Interviewer: The surface in question is a mostly helical patch on glutamyl-tRNA reductase from Shewanella, where hydrophobic side chains lie among polar and charged ones. A 70-residue minibinder is modelled over it.

The target sequence is: MLHNPSNKVPVKLSNAGGFTLKSFTRDEQAESDVWLLHEAIDLCQEGQQFYVQATLGTDDYNIKRIFIHMADIRKCMLDRLTPLFSVVRSSQARPIDSQTYHQQSSRRHYAKAEQVIQQQPLPQVIAVLVETEQQVLVHLKQAARKTKNQRVASQLAEGIAWLQMSCDTMKNLSVVHT

The starting binder is: MESEEERERRLRRLARKLMRRALAKRPGMSKSKRRSAFRKARRRARDRGGGLTPAELRLQLAAQLFVLLN

In silico complex, binder last:
Amino acid sequence: MLHNPSNKVPVKLSNAGGFTLKSFTRDEQAESDVWLLHEAIDLCQEGQQFYVQATLGTDDYNIKRIFIHMADIRKCMLDRLTPLFSVVRSSQARPIDSQTYHQQSSRRHYAKAEQVIQQQPLPQVIAVLVETEQQVLVHLKQAARKTKNQRVASQLAEGIAWLQMSCDTMKNLSVVHT
Amino acid sequence: MESEEERERRLRRLARKLMRRALAKRPGMSKSKRRSAFRKARRRARDRGGGLTPAELRLQLAAQLFVLLN
Repeated sequence: MLHNPSNKVPVKLSNAGGFTLKSFTRDEQAESDVWLLHEAIDLCQEGQQFYVQATLGTDDYNIKRIFIHMADIRKCMLDRLTPLFSVVRSSQARPIDSQTYHQQSSRRHYAKAEQVIQQQPLPQVIAVLVETEQQVLVHLKQAARKTKNQRVASQLAEGIAWLQMSCDTMKNLSVVHT
Repeated sequence: MESEEERERRLRRLARKLMRRALAKRPGMSKSKRRSAFRKARRRARDRGGGLTPAELRLQLAAQLFVLLN
């Protein structure tokens, strides 16, 4: 609980939008900044691991360059987001342990891409990746809009922007096929 | 090995591309909504505190605007 319940300041009742609405709540306990940060980092870790492997398995120079860039963006995001746990955690009462979130998020988002990259021609692989990245971007944008920590919001916004630009580039390549 | 000046130029180019991307979808969007989004984006970009170069600040502004509008 992030709330300091000691009622050290009398509730004046004067403007009572019901108890200040979310007094202990730093924004809907279910979506604490710790959770938002964990999810974003997990998405970045999964994507980085995928694109590093995809780079090694790709012979097309233009595609390889894009996969390298996709991995690099995620590495940069991870380097910038991971230290923010100490900032976010100090403002949270007691986060859910990491074990629960690990079960939920591991490798789920890129499973289809991993399957098709081994068995399908590049246009199909690119189409699946564009779809995957659009879903990842939705999650990251939601986290950026919900977080109350401005450093987290800033790092997510910059990463989202780079990811969107790279996704647009990848979409353009999906029309280059035989 | 990229010099600081080369990095600044690269980031400025990226910020311009991103700004165009953020605004391109809705050229007829309400001027009021656009102005409000710019004020919010500018505020958020400056709340990062010190340590950002001019190109980094421009990129941050463009990124915040992109998230708010897209």

How do the two meet?

Designer: The binder's first helix sets L14 against target W162, K17 against target M165, and L18 against target A161 and M165. Its R21 rests on target Q164 and forms a salt bridge with target D168. From the second helix, R48 reaches target S154. The third helix lays L59, Q60, A63, Q64, F66 and V67 across a stretch that includes the target's S154, A157, I160, W162 and Q164. These structures and all the effects on binding come from computation, with nothing measured.

Interviewer: Each round alters the best design so far. What happens with R46->A, in the binder's second helix?

Designer: Predicted binding is reduced. R46 has no lasting contact with the target, and the alanine variant cannot be placed reliably, so the contacts leave the loss unexplained.

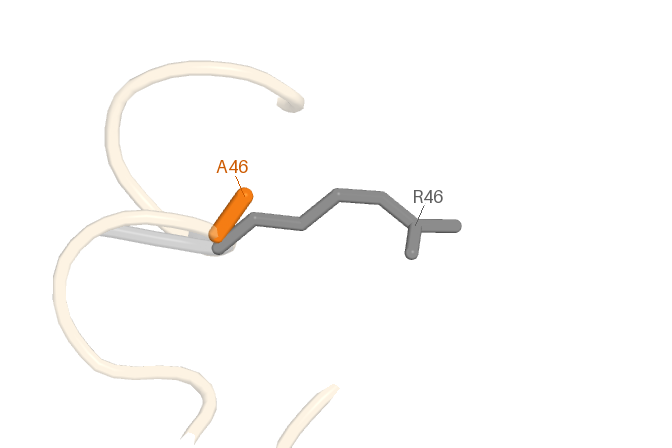
R46->A overlaid on the earlier pose, with the old side chain gray and the new one orange; target residues, blue in close-ups, are too distant to appear here. These views use one predicted model apiece and draw its polar contacts as dashes; the text follows the consensus of the predictions, so the two can differ.

Interviewer: What about R21->E in the first helix, together with A63->V in the third?

Designer: That pair comes out far behind in the prediction, with no dependable pose. Glutamate puts a negative charge where arginine paired with target D168, and valine adds bulk where alanine fitted against target A157. Repulsion and crowding are both plausible, but this round cannot separate them.

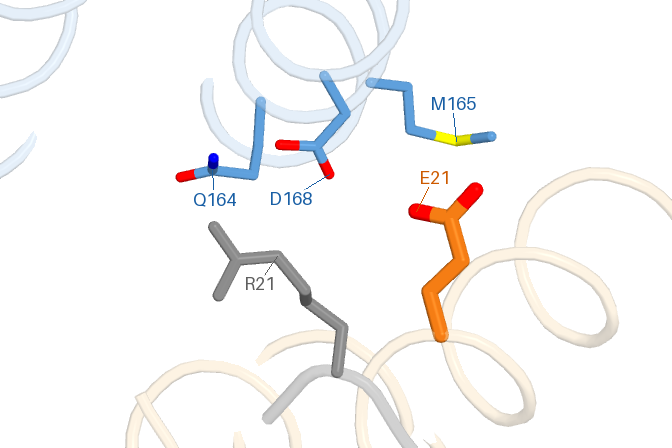
R21->E, shown with target Q164, M165 and D168.

Interviewer: And R21->F by itself?

Designer: The variant is less likely to bind, by the model. Phenylalanine offers a broad surface that might lie against target Q164, but it has no charge to pair with target D168. Losing the salt bridge is a likely cause, though the ring's actual placement is uncertain.

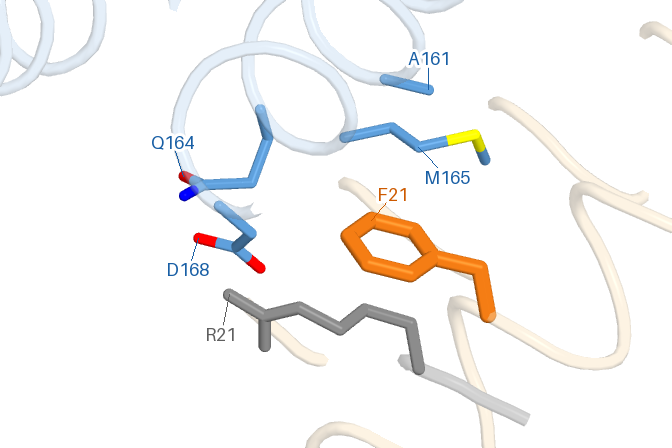
R21->F beside target A161, Q164, M165 and D168.

Interviewer: How does L59->I fare, in the third helix?

Designer: Predicted affinity falls. The binder's leucine sits against target W162. Isoleucine is the same size but branches closer to the backbone, which may fit that ring less well and is less favorable in a helix. No trustworthy pose emerges to confirm either idea.

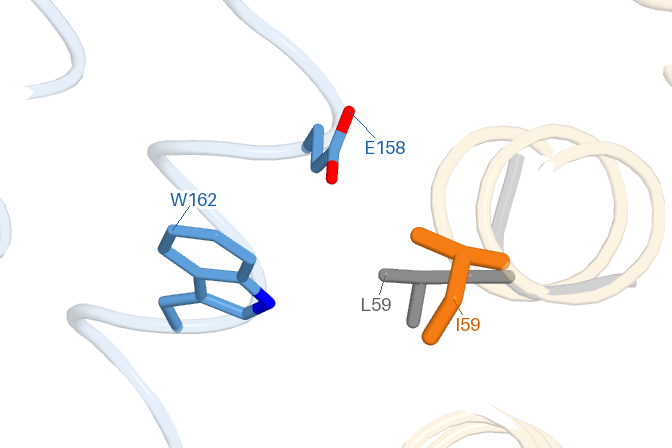
L59->I laid onto the earlier pose, with target E158 and W162.

Interviewer: Back in the first helix, what does R21->N do?

Designer: It is predicted to destabilize the complex severely, and the binder's position becomes unclear. Asparagine is polar, but short and neutral, so it cannot reproduce the salt bridge to target D168. With the glutamate and phenylalanine results, that suggests this spot favors arginine's reach and positive charge.

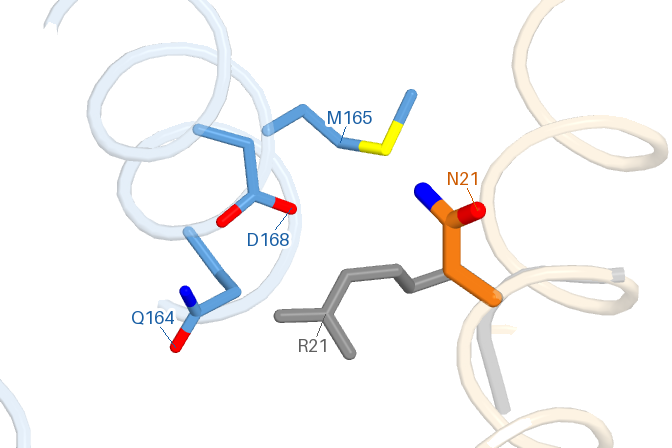
R21->N superimposed on the earlier pose, near target Q164, M165 and D168.

Interviewer: The next round combines R44->Q in the second helix with Q60->N in the third. What is the result?

Designer: It comes out behind in the prediction. Binder R44 only grazes target Q150 and S154, while binder Q60 leans on that same serine. Both swaps shorten a side chain and could pull it out of reach, but the variant has no settled pose, and neither swap can be singled out.

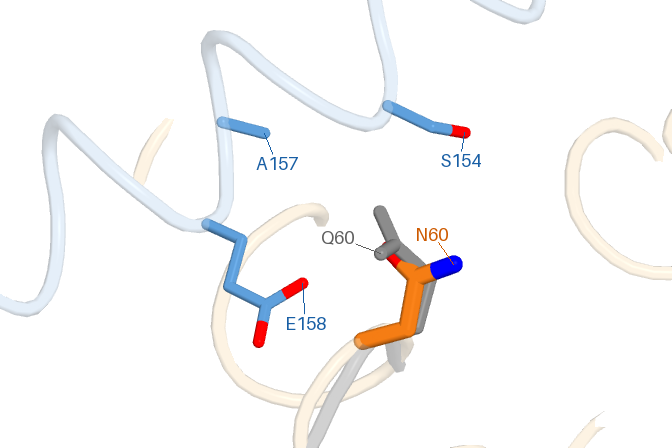
Q60->N overlaid on the earlier pose, with target S154, A157 and E158.

Interviewer: What about L59->V?

Designer: Predicted binding is reduced, so the starting binder is still the best design so far. Valine is smaller than the leucine that meets target W162 and, like isoleucine, branches next to the backbone. Its contacts are uncertain, but the two results suggest that hydrophobicity alone is not enough here, and that leucine's shape or helix preference matters.

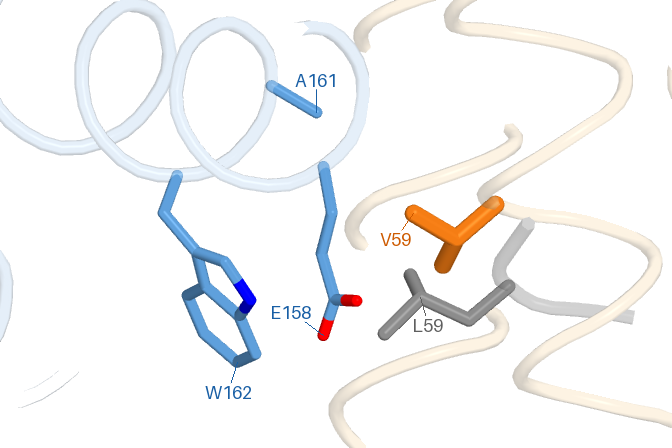
L59->V with target E158, A161 and W162.

Interviewer: How does D47->A do, in the second helix?

Designer: Predicted affinity rises, and the swap is carried forward. The aspartate makes no consistent contact, whereas alanine settles against target Q150. A small neutral side chain is cheaper to shield from water than a carboxylate, and alanine also favors a helix. Either could contribute.

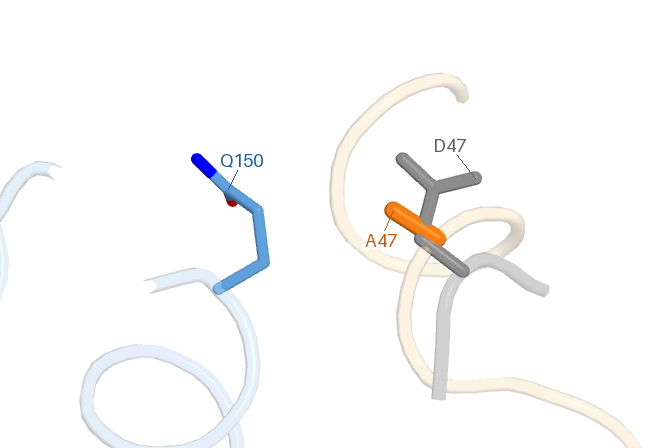
D47->A next to target Q150.

Interviewer: Then comes M1->G at the binder's N-terminus, with F66->Y in the third helix. What happens?

Designer: This variant is much less likely to bind, by the model, and cannot be positioned with confidence. M1 lies in a loop with no regular target contact, while F66 nestles against target K141, I160 and Q164. That makes the tyrosine the stronger suspect, though a paired swap cannot establish it.

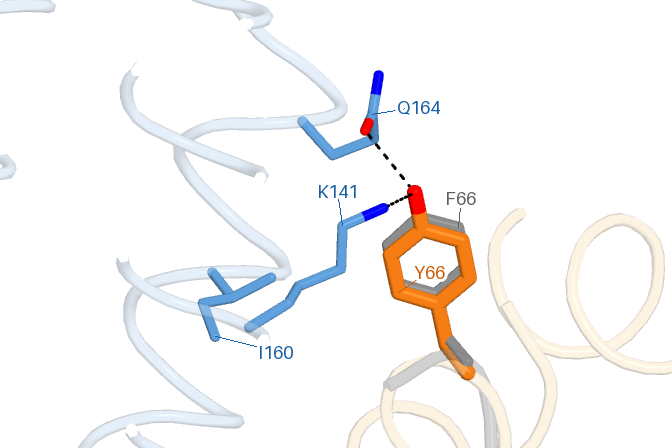
F66->Y from the paired swap, with target K141, I160 and Q164.

Interviewer: And F66->Y alone?

Designer: Predicted affinity falls steeply, so this swap is enough for a large loss. The ring still touches target K141 and I160, and the tyrosine now hydrogen-bonds to target K141 and Q164. Those contacts do not explain the drop. Perhaps the new bonds fail to repay the cost of taking water away from the hydroxyl. An added hydrogen bond is not automatically a gain.

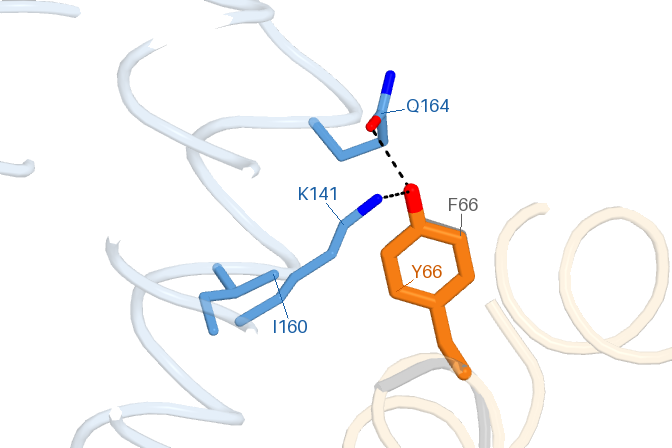
F66->Y as a single swap, with target K141, I160 and Q164.

Interviewer: What comes of L23->A in the first helix plus R48->V in the second?

Designer: The pair comes out ahead in the prediction, and both join A47 in the best design so far. Binder position 23 makes no steady contact before or after. At position 48, arginine lies against target S154, whereas valine just brushes it. The contacts offer no clear reason for the gain, and neither swap can take the credit alone.

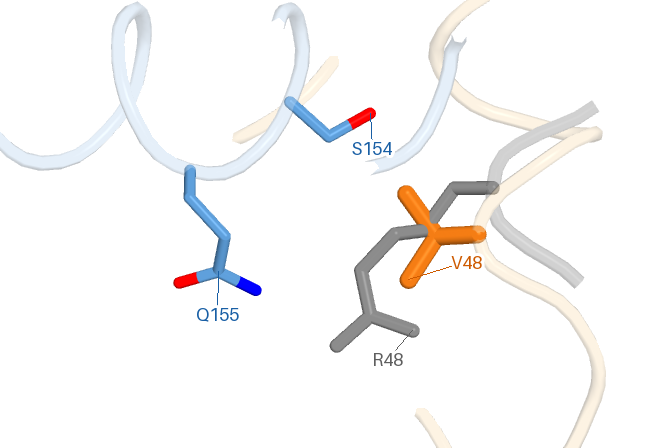
R48->V near target S154 and Q155.

Interviewer: What does F66->L do?

Designer: Predicted binding is sharply reduced. The binder shifts on the target, so leucine meets target E158 instead of the K141, I160 and Q164 patch that phenylalanine covers. Binder L11 also loses its contact with target W162. Since tyrosine does badly too, the patch seems to favor a flat aromatic ring without a polar tip.

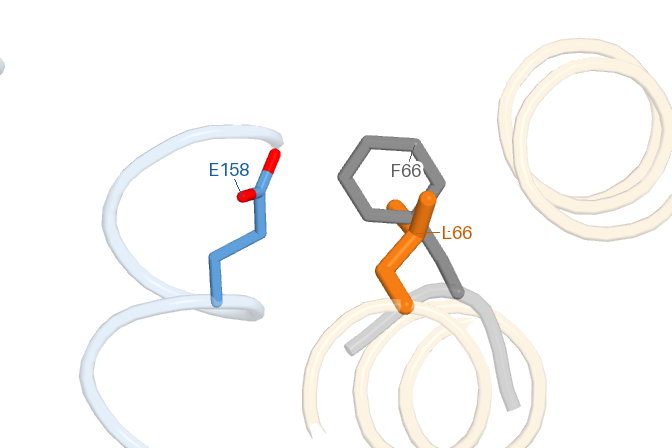
F66->L with target E158, the old binder laid onto the new pose.

Interviewer: And A24->K, in the first helix?

Designer: Predicted binding is essentially unchanged, and alanine stays. Neither side chain engages the target in a sustained way, so the added charge presumably finds no partner.

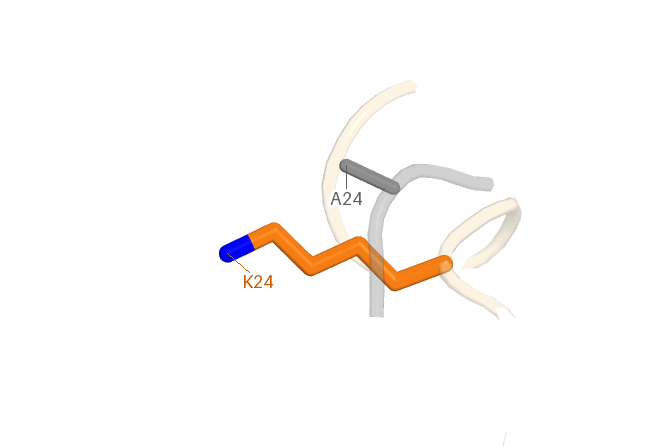
A24->K, with no target residue near enough to draw.

Interviewer: How about Q64->N, in the third helix?

Designer: It is predicted to stabilize the complex, and it is kept. Going into this round, glutamine hydrogen-bonds to the backbone of target A153 and rests on target A157. Asparagine, shorter by a methylene, bonds to target S154 instead. Binder Q60 meanwhile leaves that serine and hydrogen-bonds to target E158. The shorter amide may let both binder residues find better-placed partners.

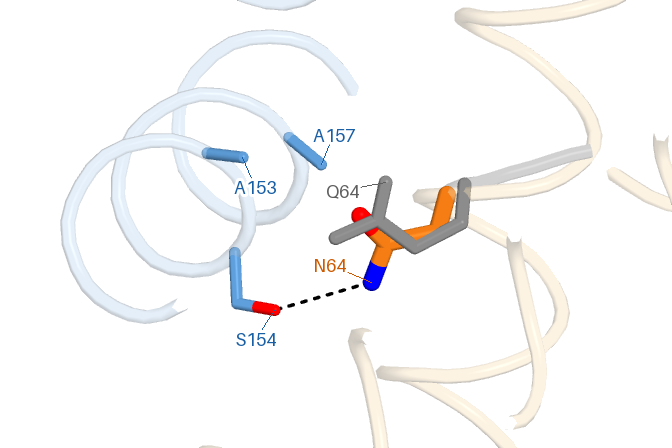
Q64->N with target A153, S154 and A157.

Interviewer: What happens with K33->E, in the second helix?

Designer: It comes out about level in the prediction and is not adopted. Neither lysine nor glutamate holds a contact with the target, which probably explains why reversing the charge matters so little.

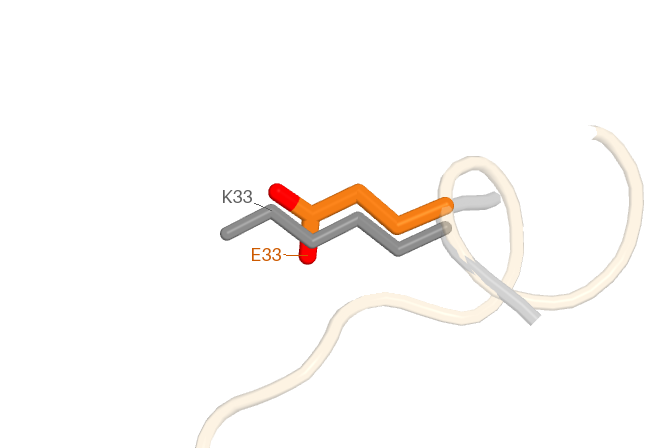
K33->E, with no target residue within drawing distance.

Interviewer: Which design is best overall?

Designer: The one carrying L23->A, D47->A, R48->V and Q64->N. By the model it is far more likely to bind than the start, and its interface is predicted with confidence.

Its sequence is: MESEEERERRLRRLARKLMRRAAAKRPGMSKSKRRSAFRKARRRARAVGGGLTPAELRLQLAANLFVLLN

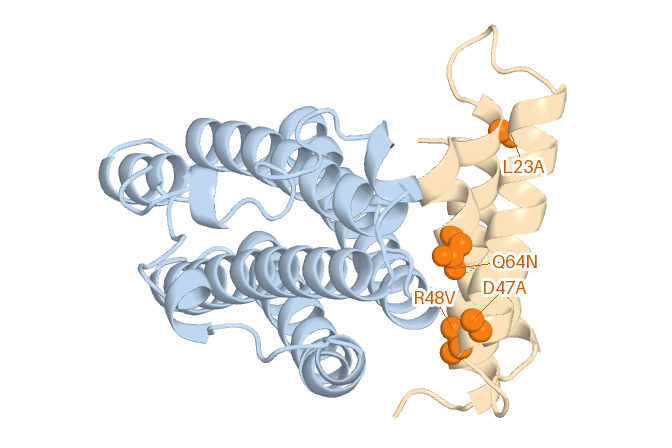
The whole final complex, with the target pale blue, the binder pale orange and the side chains that differ from the start as orange spheres.

Interviewer: So what does this target want from a binder?

Designer: The predictions favor hydrophobic packing bordered by well-placed polar groups. In the final model, binder L11, L14, K17 and L18 cover target A161, W162 and M165, while binder A63 and V67 cover target A157 and I160. The strongest evidence is for phenylalanine at binder position 66, against target K141 and Q164, and arginine at 21, paired with target D168. Leucine is preferred at binder position 59, which ends up against target E158.

Along the polar edge, the predictions favor alanine over aspartate at binder position 47, beside target Q150, and asparagine at 64, bonded to target S154. Binder Q60 bonds to target E158, and binder R44 to target Q150 and the backbone of target A144, though neither is tested alone.

The swaps to avoid in the binder, by these predictions, are tyrosine or leucine at 66, loss of the positive charge at 21, branching next to the backbone at 59, and alanine at 46, even though that position shows no steady contact with the target.